Biochemist: The target is a KTSC domain-containing protein, or perhaps one domain of it, and the binder is a nanobody.

Target: MAFRDFAPFTSSSIQALRYDEGTQVLQVLFNNGGVYEYYGVPARMAEEFERSESKGVFLAANLKGHYRYSRV

Starting nanobody: EVQLVESGGGLVQAGGSLRLSCAASGFIFGTVLDGWYRQAPGKQRVVVASINKGGILNYANSVKGRFTISRDNAKNTVYLQMNSLKPEDTAVYYCARIILTSSSVTRSWGQGTQVTVSS

Predicted complex (target, then binder):
Amino acid sequence: MAFRDFAPFTSSSIQALRYDEGTQVLQVLFNNGGVYEYYGVPARMAEEFERSESKGVFLAANLKGHYRYSRV
Amino acid sequence: EVQLVESGGGLVQAGGSLRLSCAASGFIFGTVLDGWYRQAPGKQRVVVASINKGGILNYANSVKGRFTISRDNAKNTVYLQMNSLKPEDTAVYYCARIILTSSSVTRSWGQGTQVTVSS
Repeated sequence: MAFRDFAPFTSSSIQALRYDEGTQVLQVLFNNGGVYEYYGVPARMAEEFERSESKGVFLAANLKGHYRYSRV
Repeated sequence: EVQLVESGGGLVQAGGSLRLSCAASGFIFGTVLDGWYRQAPGKQRVVVASINKGGILNYANSVKGRFTISRDNAKNTVYLQMNSLKPEDTAVYYCARIILTSSSVTRSWGQGTQVTVSS
């Protein structure tokens, strides 16, 4: 199992995004050090996220409230 | 295994300055975030400042303009310069490091250093 980093991006709130296709877990590292894992995220959703123009907007619209998550 | 040791805390009068150091030992590959946090008695630990792998800085609003985080990779040390200190800055200060590997996330904490700002 291995997380793959998203392509480089700039965000006011998100430091890093990475995805493990084998487990379907998306990790979000926020600039303040908070780390969240979203579960059951399909590879197509992760690919769309990686291509999105605003990571914060995409997260709010497509992942929050749509996938179970936990803070790690 | 990363171990973090804070130093530089102490008692200082309001308006004064302190410089905190966070010396890291052990493996530093995979570090994505270094941060300073503080915890006053009876309160939650909150972020004060952070610096990411690419050098992007983040500060809590209450310390912006007064505190500066910096990093010396050759010494494996992260600093917090605290100027214009106020009594409300009194807390135990902790450094933390977030390390991402292909299979895990690891958050390492220091033991903490007390900062006390007197009137």

Where is the site?

Structural biologist: On strands carrying target Q15, A16, R18, L29, G33 and V35, and loops including N31 and N32. Numbering is sequential along each chain, not an antibody scheme. All structures and outcomes here are computed, not measured.

Biochemist: Each round swaps binder residues in the best design so far. First comes I56R+T106I, in CDR2 and CDR3, where neither residue has a steady contact. What happens?

Structural biologist: The ranking is about level, so the starting design stays. R56 hydrogen-bonds to the target's S11 backbone without evident benefit, and I106 finds no partner.

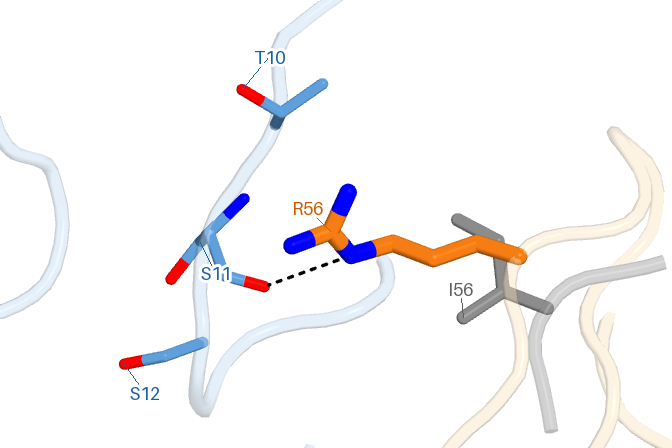
I56R beside target T10, S11 and S12, with the old side chain gray, the new one orange and target residues blue. Here and below, any dashes link polar atoms that lie close in one sampled model; the text counts only contacts that most of the models share.

Biochemist: And N52Y+L100D? In CDR2, N52 packs against and hydrogen-bonds to target Q15; in CDR3, L100 rests on target R18.

Structural biologist: That ranks worse, and the binder cannot be reliably placed. Aspartate might pair with arginine, but it probably sacrifices leucine's packing, and tyrosine may crowd target Q15.

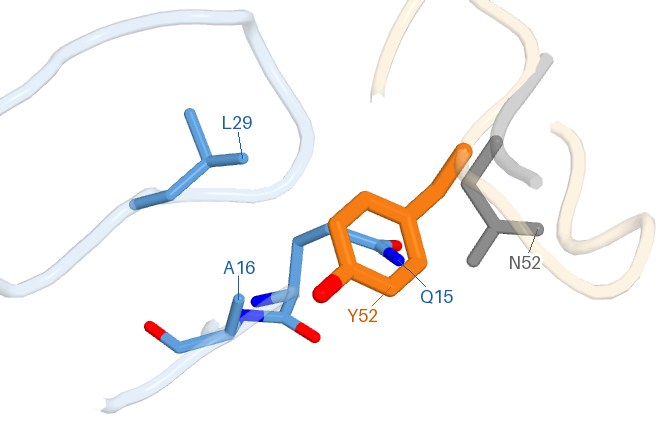
N52Y laid onto the earlier design's pose, near target Q15, A16 and L29.

Biochemist: What about T31I+I56R+I98V+S102G? T31, in CDR1, and I56 lack steady contacts. In CDR3, I98 touches target L29 and G33, while S102 touches target A2 and bonds to F3's backbone.

Structural biologist: It ranks better, and all four carry forward. I31 packs against target A16 and R18, R56 bonds to the target's F9 and I14 backbones, V98 keeps target G33, and G102's backbone bonds to target R18, as T101's did before. Binder L33 and L100 replace V32 on target L29. Fuller nonpolar cover of the strands may help, though no swap is isolated.

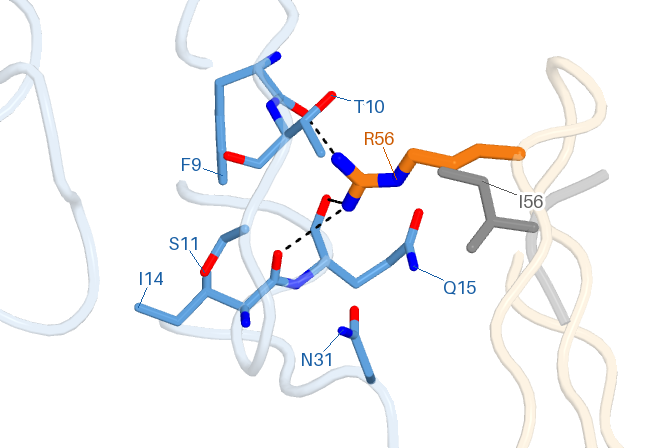
I56R near target F9, I14, Q15 and N31.

Biochemist: I28T+F29S changes two CDR1 residues with no lasting target contact. Does that matter?

Structural biologist: The pair ranks better and is kept. Neither smaller, polar replacement engages the target, so contacts don't explain the gain.

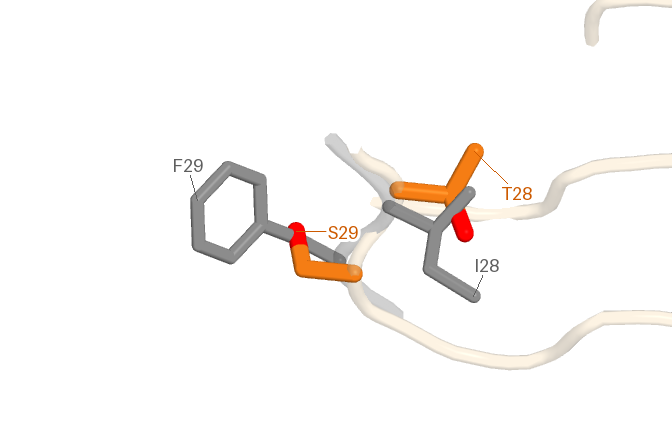
I28T+F29S, with no target residue close enough to draw.

Biochemist: Next is R56I+V98T+R107Q. R56 bonds to target F9, I14 and N31. V98 touches target G33, and R107, in CDR3, bonds to that glycine's backbone.

Structural biologist: This ranks far worse, without a dependable pose. Isoleucine's side chain cannot donate hydrogen bonds and glutamine has less reach than arginine, so two backbone attachments may weaken together.

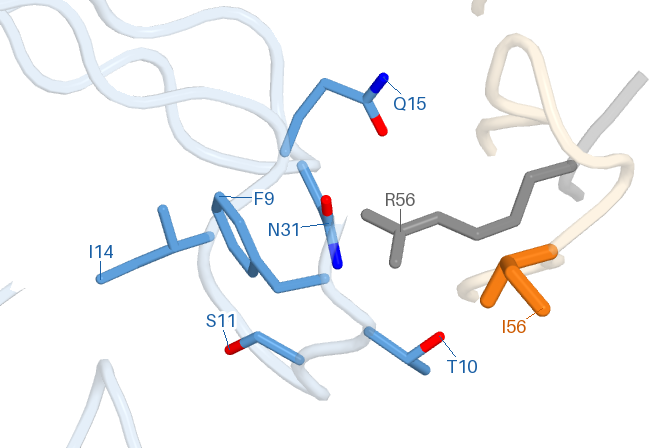
R56I near target F9, I14 and N31.

Biochemist: How about I31Y+L33Q+R56T+R107H? I31 covers target A16 and R18, its CDR1 neighbour L33 covers target Q15, L29 and N31, and both arginines bond to target backbone.

Structural biologist: It ranks worse. Q33 adds hydrogen bonds to target Q15 and the F30, N31 and G33 backbones, and H107 still bonds to target G33. But Y31 loses its packing, T56 bonds only to target Q15, and L100 leaves target L29. The new bonds apparently don't repay such losses.

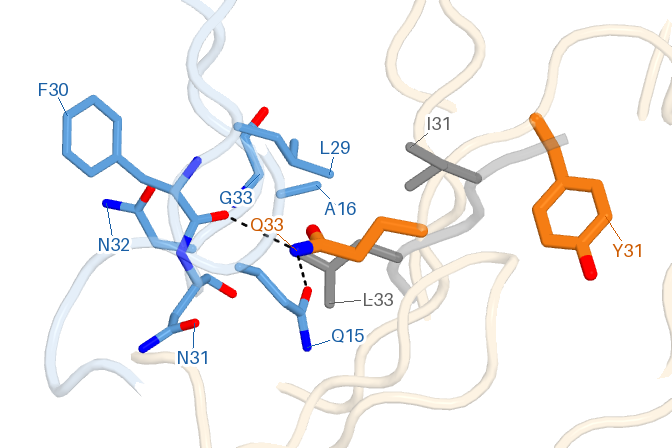
L33Q+I31Y near target Q15, A16, L29 and N31.

Biochemist: And I31V+N58S+V105H? I31 lies on target A16 and R18, N58 in CDR2 bonds to target N31, and V105 in CDR3 meets target V35.

Structural biologist: The ranking is far worse, and the placement uncertain. Shortening two side chains may leave gaps, while polar histidine may be a poor partner for valine.

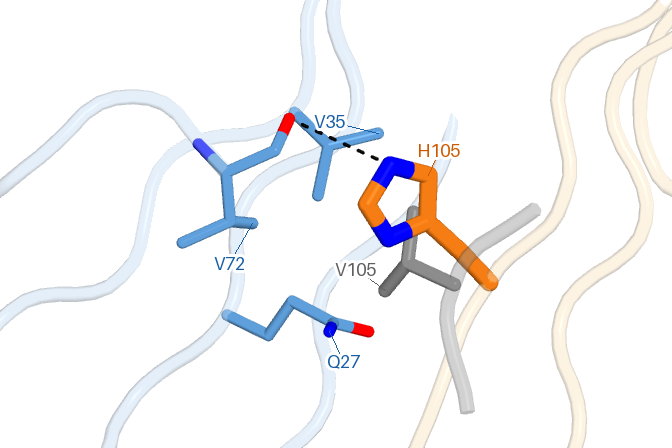
V105H near target Q27, V35 and V72.

Biochemist: Then L33R+R56Q+L100W+G102E? L33 and L100 share target L29, R56 bonds to target F9, I14 and N31, and G102 to target R18.

Structural biologist: That ranks far worse, with no trustworthy structure. Charge or extra bulk around target L29 could disrupt the nonpolar packing the leucines supply.

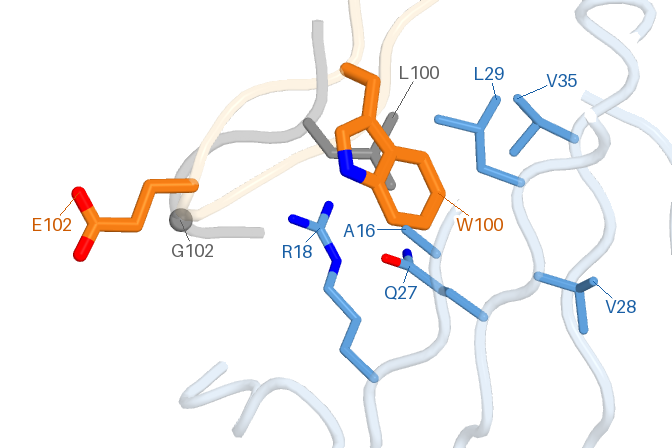
L100W+G102E near target R18, Q27 and L29.

Biochemist: What of R56K+N58L+T101S+V105Q? R56 and N58 both bond to target N31, T101 in CDR3 grazes target R18, and V105 meets target V35.

Structural biologist: It ranks worse. K56 merely brushes target T10, L58 touches target N31 without bonding, S101 changes little, and Q105 shifts to target V72. Lysine may be unable to reproduce the spread of bonds from arginine's branched tip.

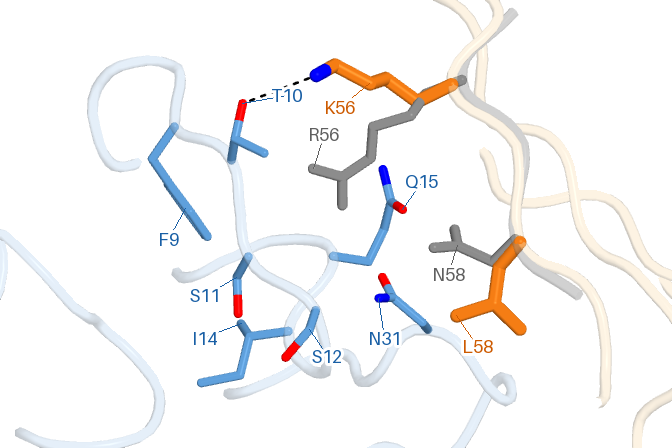
R56K+N58L near target F9, T10, I14 and N31.

Biochemist: Now L100T+G102V+S103Y+R107N, all in CDR3. L100 lies across target R18, Q27 and L29, S103 skims target F3, and G102 and R107 bond to target R18 and G33 respectively.

Structural biologist: The set ranks far worse and yields no reliable pose. Threonine offers less nonpolar surface, asparagine less reach, and valine may restrict a turn that glycine allows.

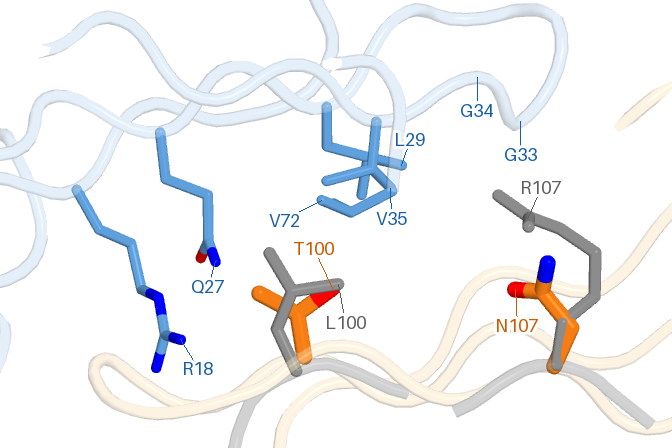
R107N+L100T laid onto the earlier design's pose, near target R18, L29 and G33.

Biochemist: And R56I+T101P+T106I? R56 bonds to target F9, I14 and N31, T101 just reaches target R18, and T106 has no steady partner.

Structural biologist: Far worse in rank, with the pose unresolved. Losing arginine's bonds is a plausible cause, though proline could also distort CDR3.

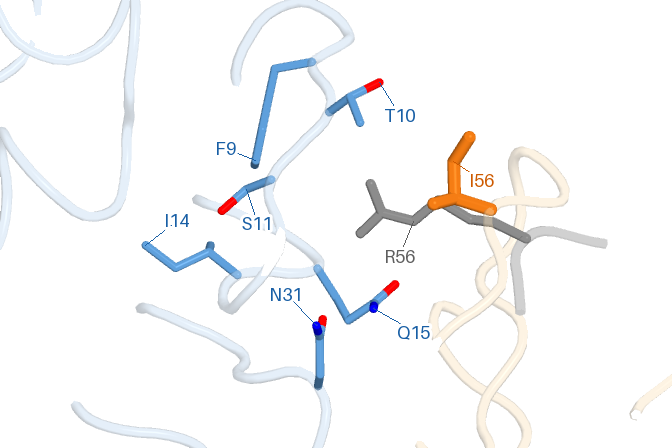
R56I beside target F9, I14, Q15 and N31.

Biochemist: How does N58G+G102A+V105I fare? The old residues contact target N31, R18 and V35, in that order.

Structural biologist: It ranks far worse, and its contacts can't be trusted. Glycine removes the side chain facing target N31, and even one extra carbon at binder 102 or 105 might crowd CDR3.

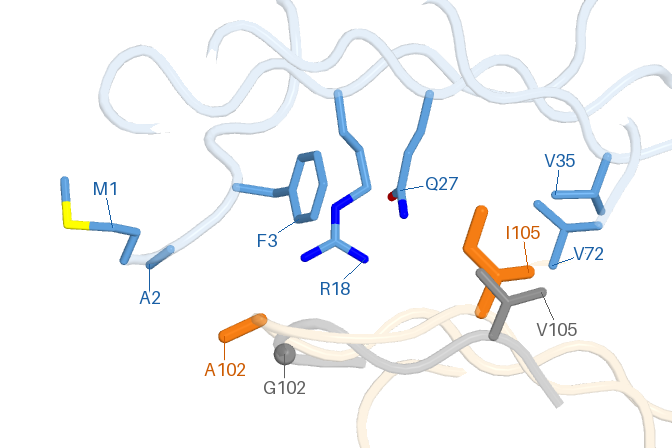
V105I+G102A near target F3, R18 and V35.

Biochemist: Take V32I+R56K+N58F+R107T. V32, in CDR1, now lacks a steady contact, N58 bonds to target N31, and the arginines hold target backbone.

Structural biologist: This one ranks worse. K56 bonds to the target's S11 and I14 backbones and F58 rests on target N31, but I32 and T107 have no stable partner, and L100 loses target Q27. The missing bond to target G33 may contribute.

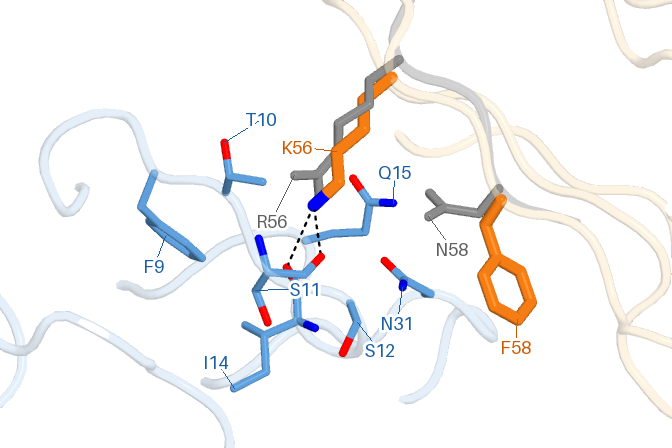
R56K+N58F near target S11, I14 and N31.

Biochemist: What about N58G+V98A+G102R, where the old residues meet target N31, G33 and R18 respectively?

Structural biologist: It ranks far worse, with no settled placement. Two swaps strip away packing surface, and the third may put positive charge beside target R18.

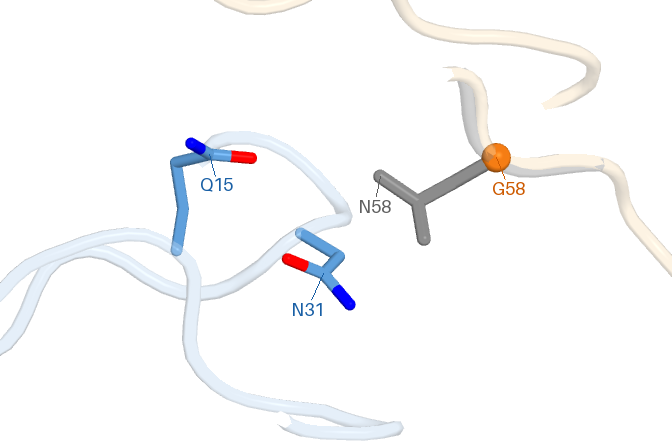
N58G laid onto the earlier design's pose, near target Q15 and N31.

Biochemist: And L33Y+S103D+S104G? L33 sits among target Q15, L29 and N31; the CDR3 serines lightly touch target F3 and R18.

Structural biologist: The result ranks far worse, its geometry uncertain. Tyrosine may be too large for leucine's space, although the CDR3 swaps could also unsettle that loop.

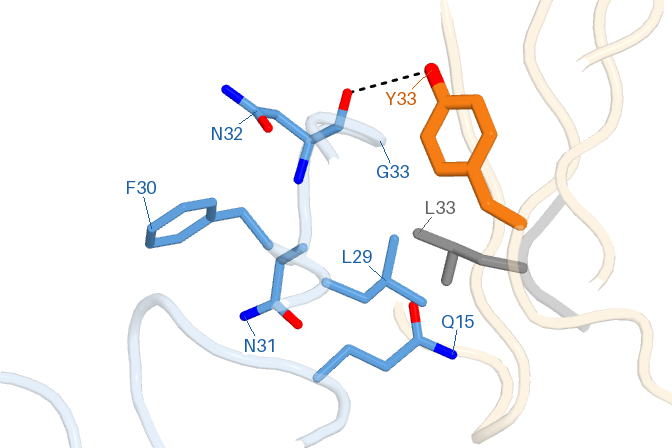
L33Y near target Q15, L29 and N31.

Biochemist: Then R56W+G102M+S103Q? R56 bonds to target F9, I14 and N31, G102 bonds to target R18, and S103 grazes target F3.

Structural biologist: That ranks far worse. W56 leans on target N31, M102 pairs backbones with target F3, and Q103 brushes target M1. Binder T101 takes over the bond to target R18, but I31 leaves that arginine and N58 loses its hydrogen bond. The new contacts probably can't offset these losses and R56's bonds.

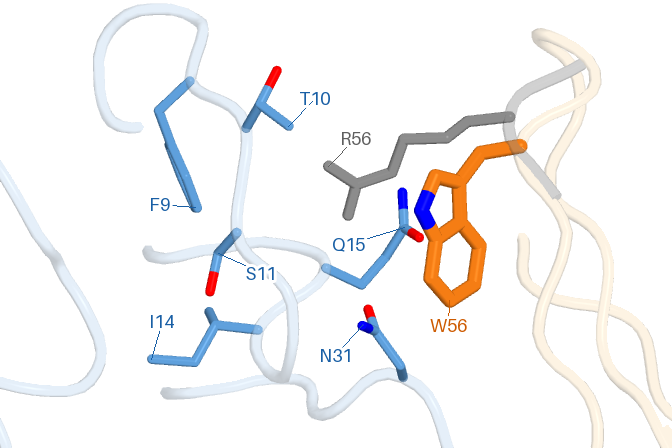
R56W near target F9, I14 and N31.

Biochemist: Consider L33S+S50G+V98W+R107E. L33 covers target Q15, L29 and N31, S50 in CDR2 bonds to the target's N31 backbone, and V98 and R107 meet target G33.

Structural biologist: It ranks far worse, with no credible pose. The smaller residues may leave holes, tryptophan may clash, and glutamate cannot donate hydrogen bonds as arginine does.

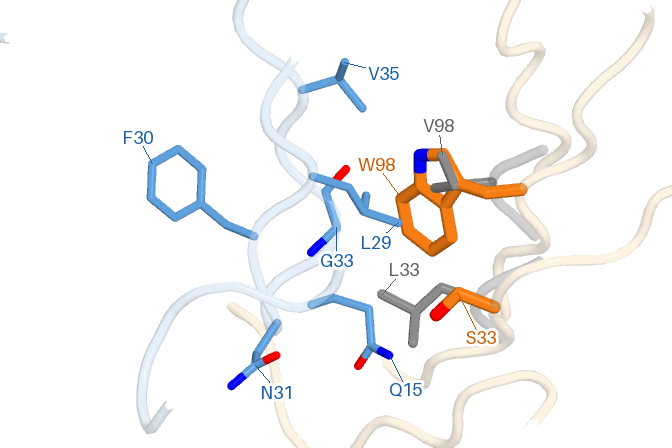
L33S+V98W laid onto the earlier design's pose, near target L29, N31 and G33.

Biochemist: And G54A+L57A+N58F, all in CDR2? Only N58 has a steady partner, packing against and bonding to target N31.

Structural biologist: It ranks better and becomes the best design so far. F58 packs against target N31 without the hydrogen bond, neither alanine makes a steady contact, and R56 loses its bond to target I14. A flat ring may suit the target's amide, but N58F also appeared in a set that ranked worse, so the credit is unclear.

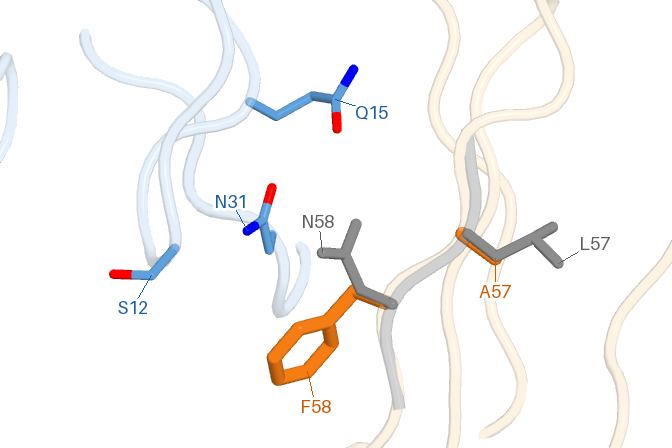
N58F+L57A near target S12, Q15 and N31.

Biochemist: Which design is best overall?

Structural biologist: That one, carrying I28T+F29S+T31I+G54A+I56R+L57A+N58F+I98V+S102G. It ranks far better than the start, and its interface is predicted with moderate confidence.

Final nanobody: EVQLVESGGGLVQAGGSLRLSCAASGFTSGIVLDGWYRQAPGKQRVVVASINKAGRAFYANSVKGRFTISRDNAKNTVYLQMNSLKPEDTAVYYCARVILTGSSVTRSWGQGTQVTVSS

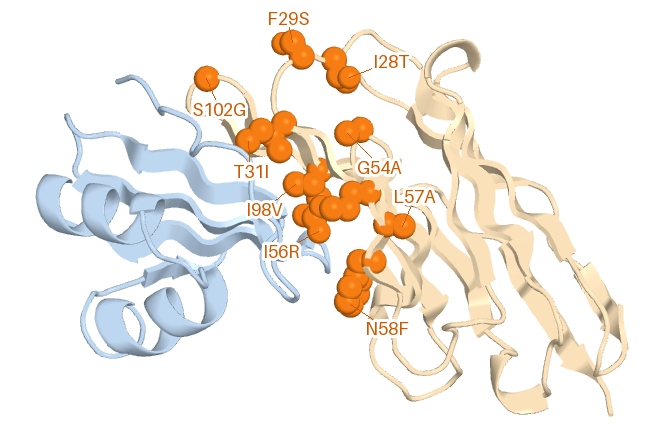
The final complex, with the target pale blue, the binder pale orange and side chains that differ from the start as orange spheres.

Biochemist: So what does this target want from a binder?

Structural biologist: The predictions favor modestly sized nonpolar side chains over the strands: binder I31 on target A16 and R18, L33 and L100 around target L29, V98 on target G33, and V105 on target V35. They also favor glycine at binder 102, its backbone bonding to target R18.

Around that patch, binder Y37 and S50 bond to the target's N32 and N31 backbones, while V47 and F58 pack against the same pair and N52 meets target Q15. Arginines supply long hydrogen-bond donors, with R56 ending up on target Q15 and R107 on the target's G33 and V72 backbones.

Since swaps always come in groups, each preference is an inference. With that caution, the predictions favor keeping both arginines and G102, and avoiding charged, polar or bulky aromatic replacements in the nonpolar patch, or very small residues at binder 58.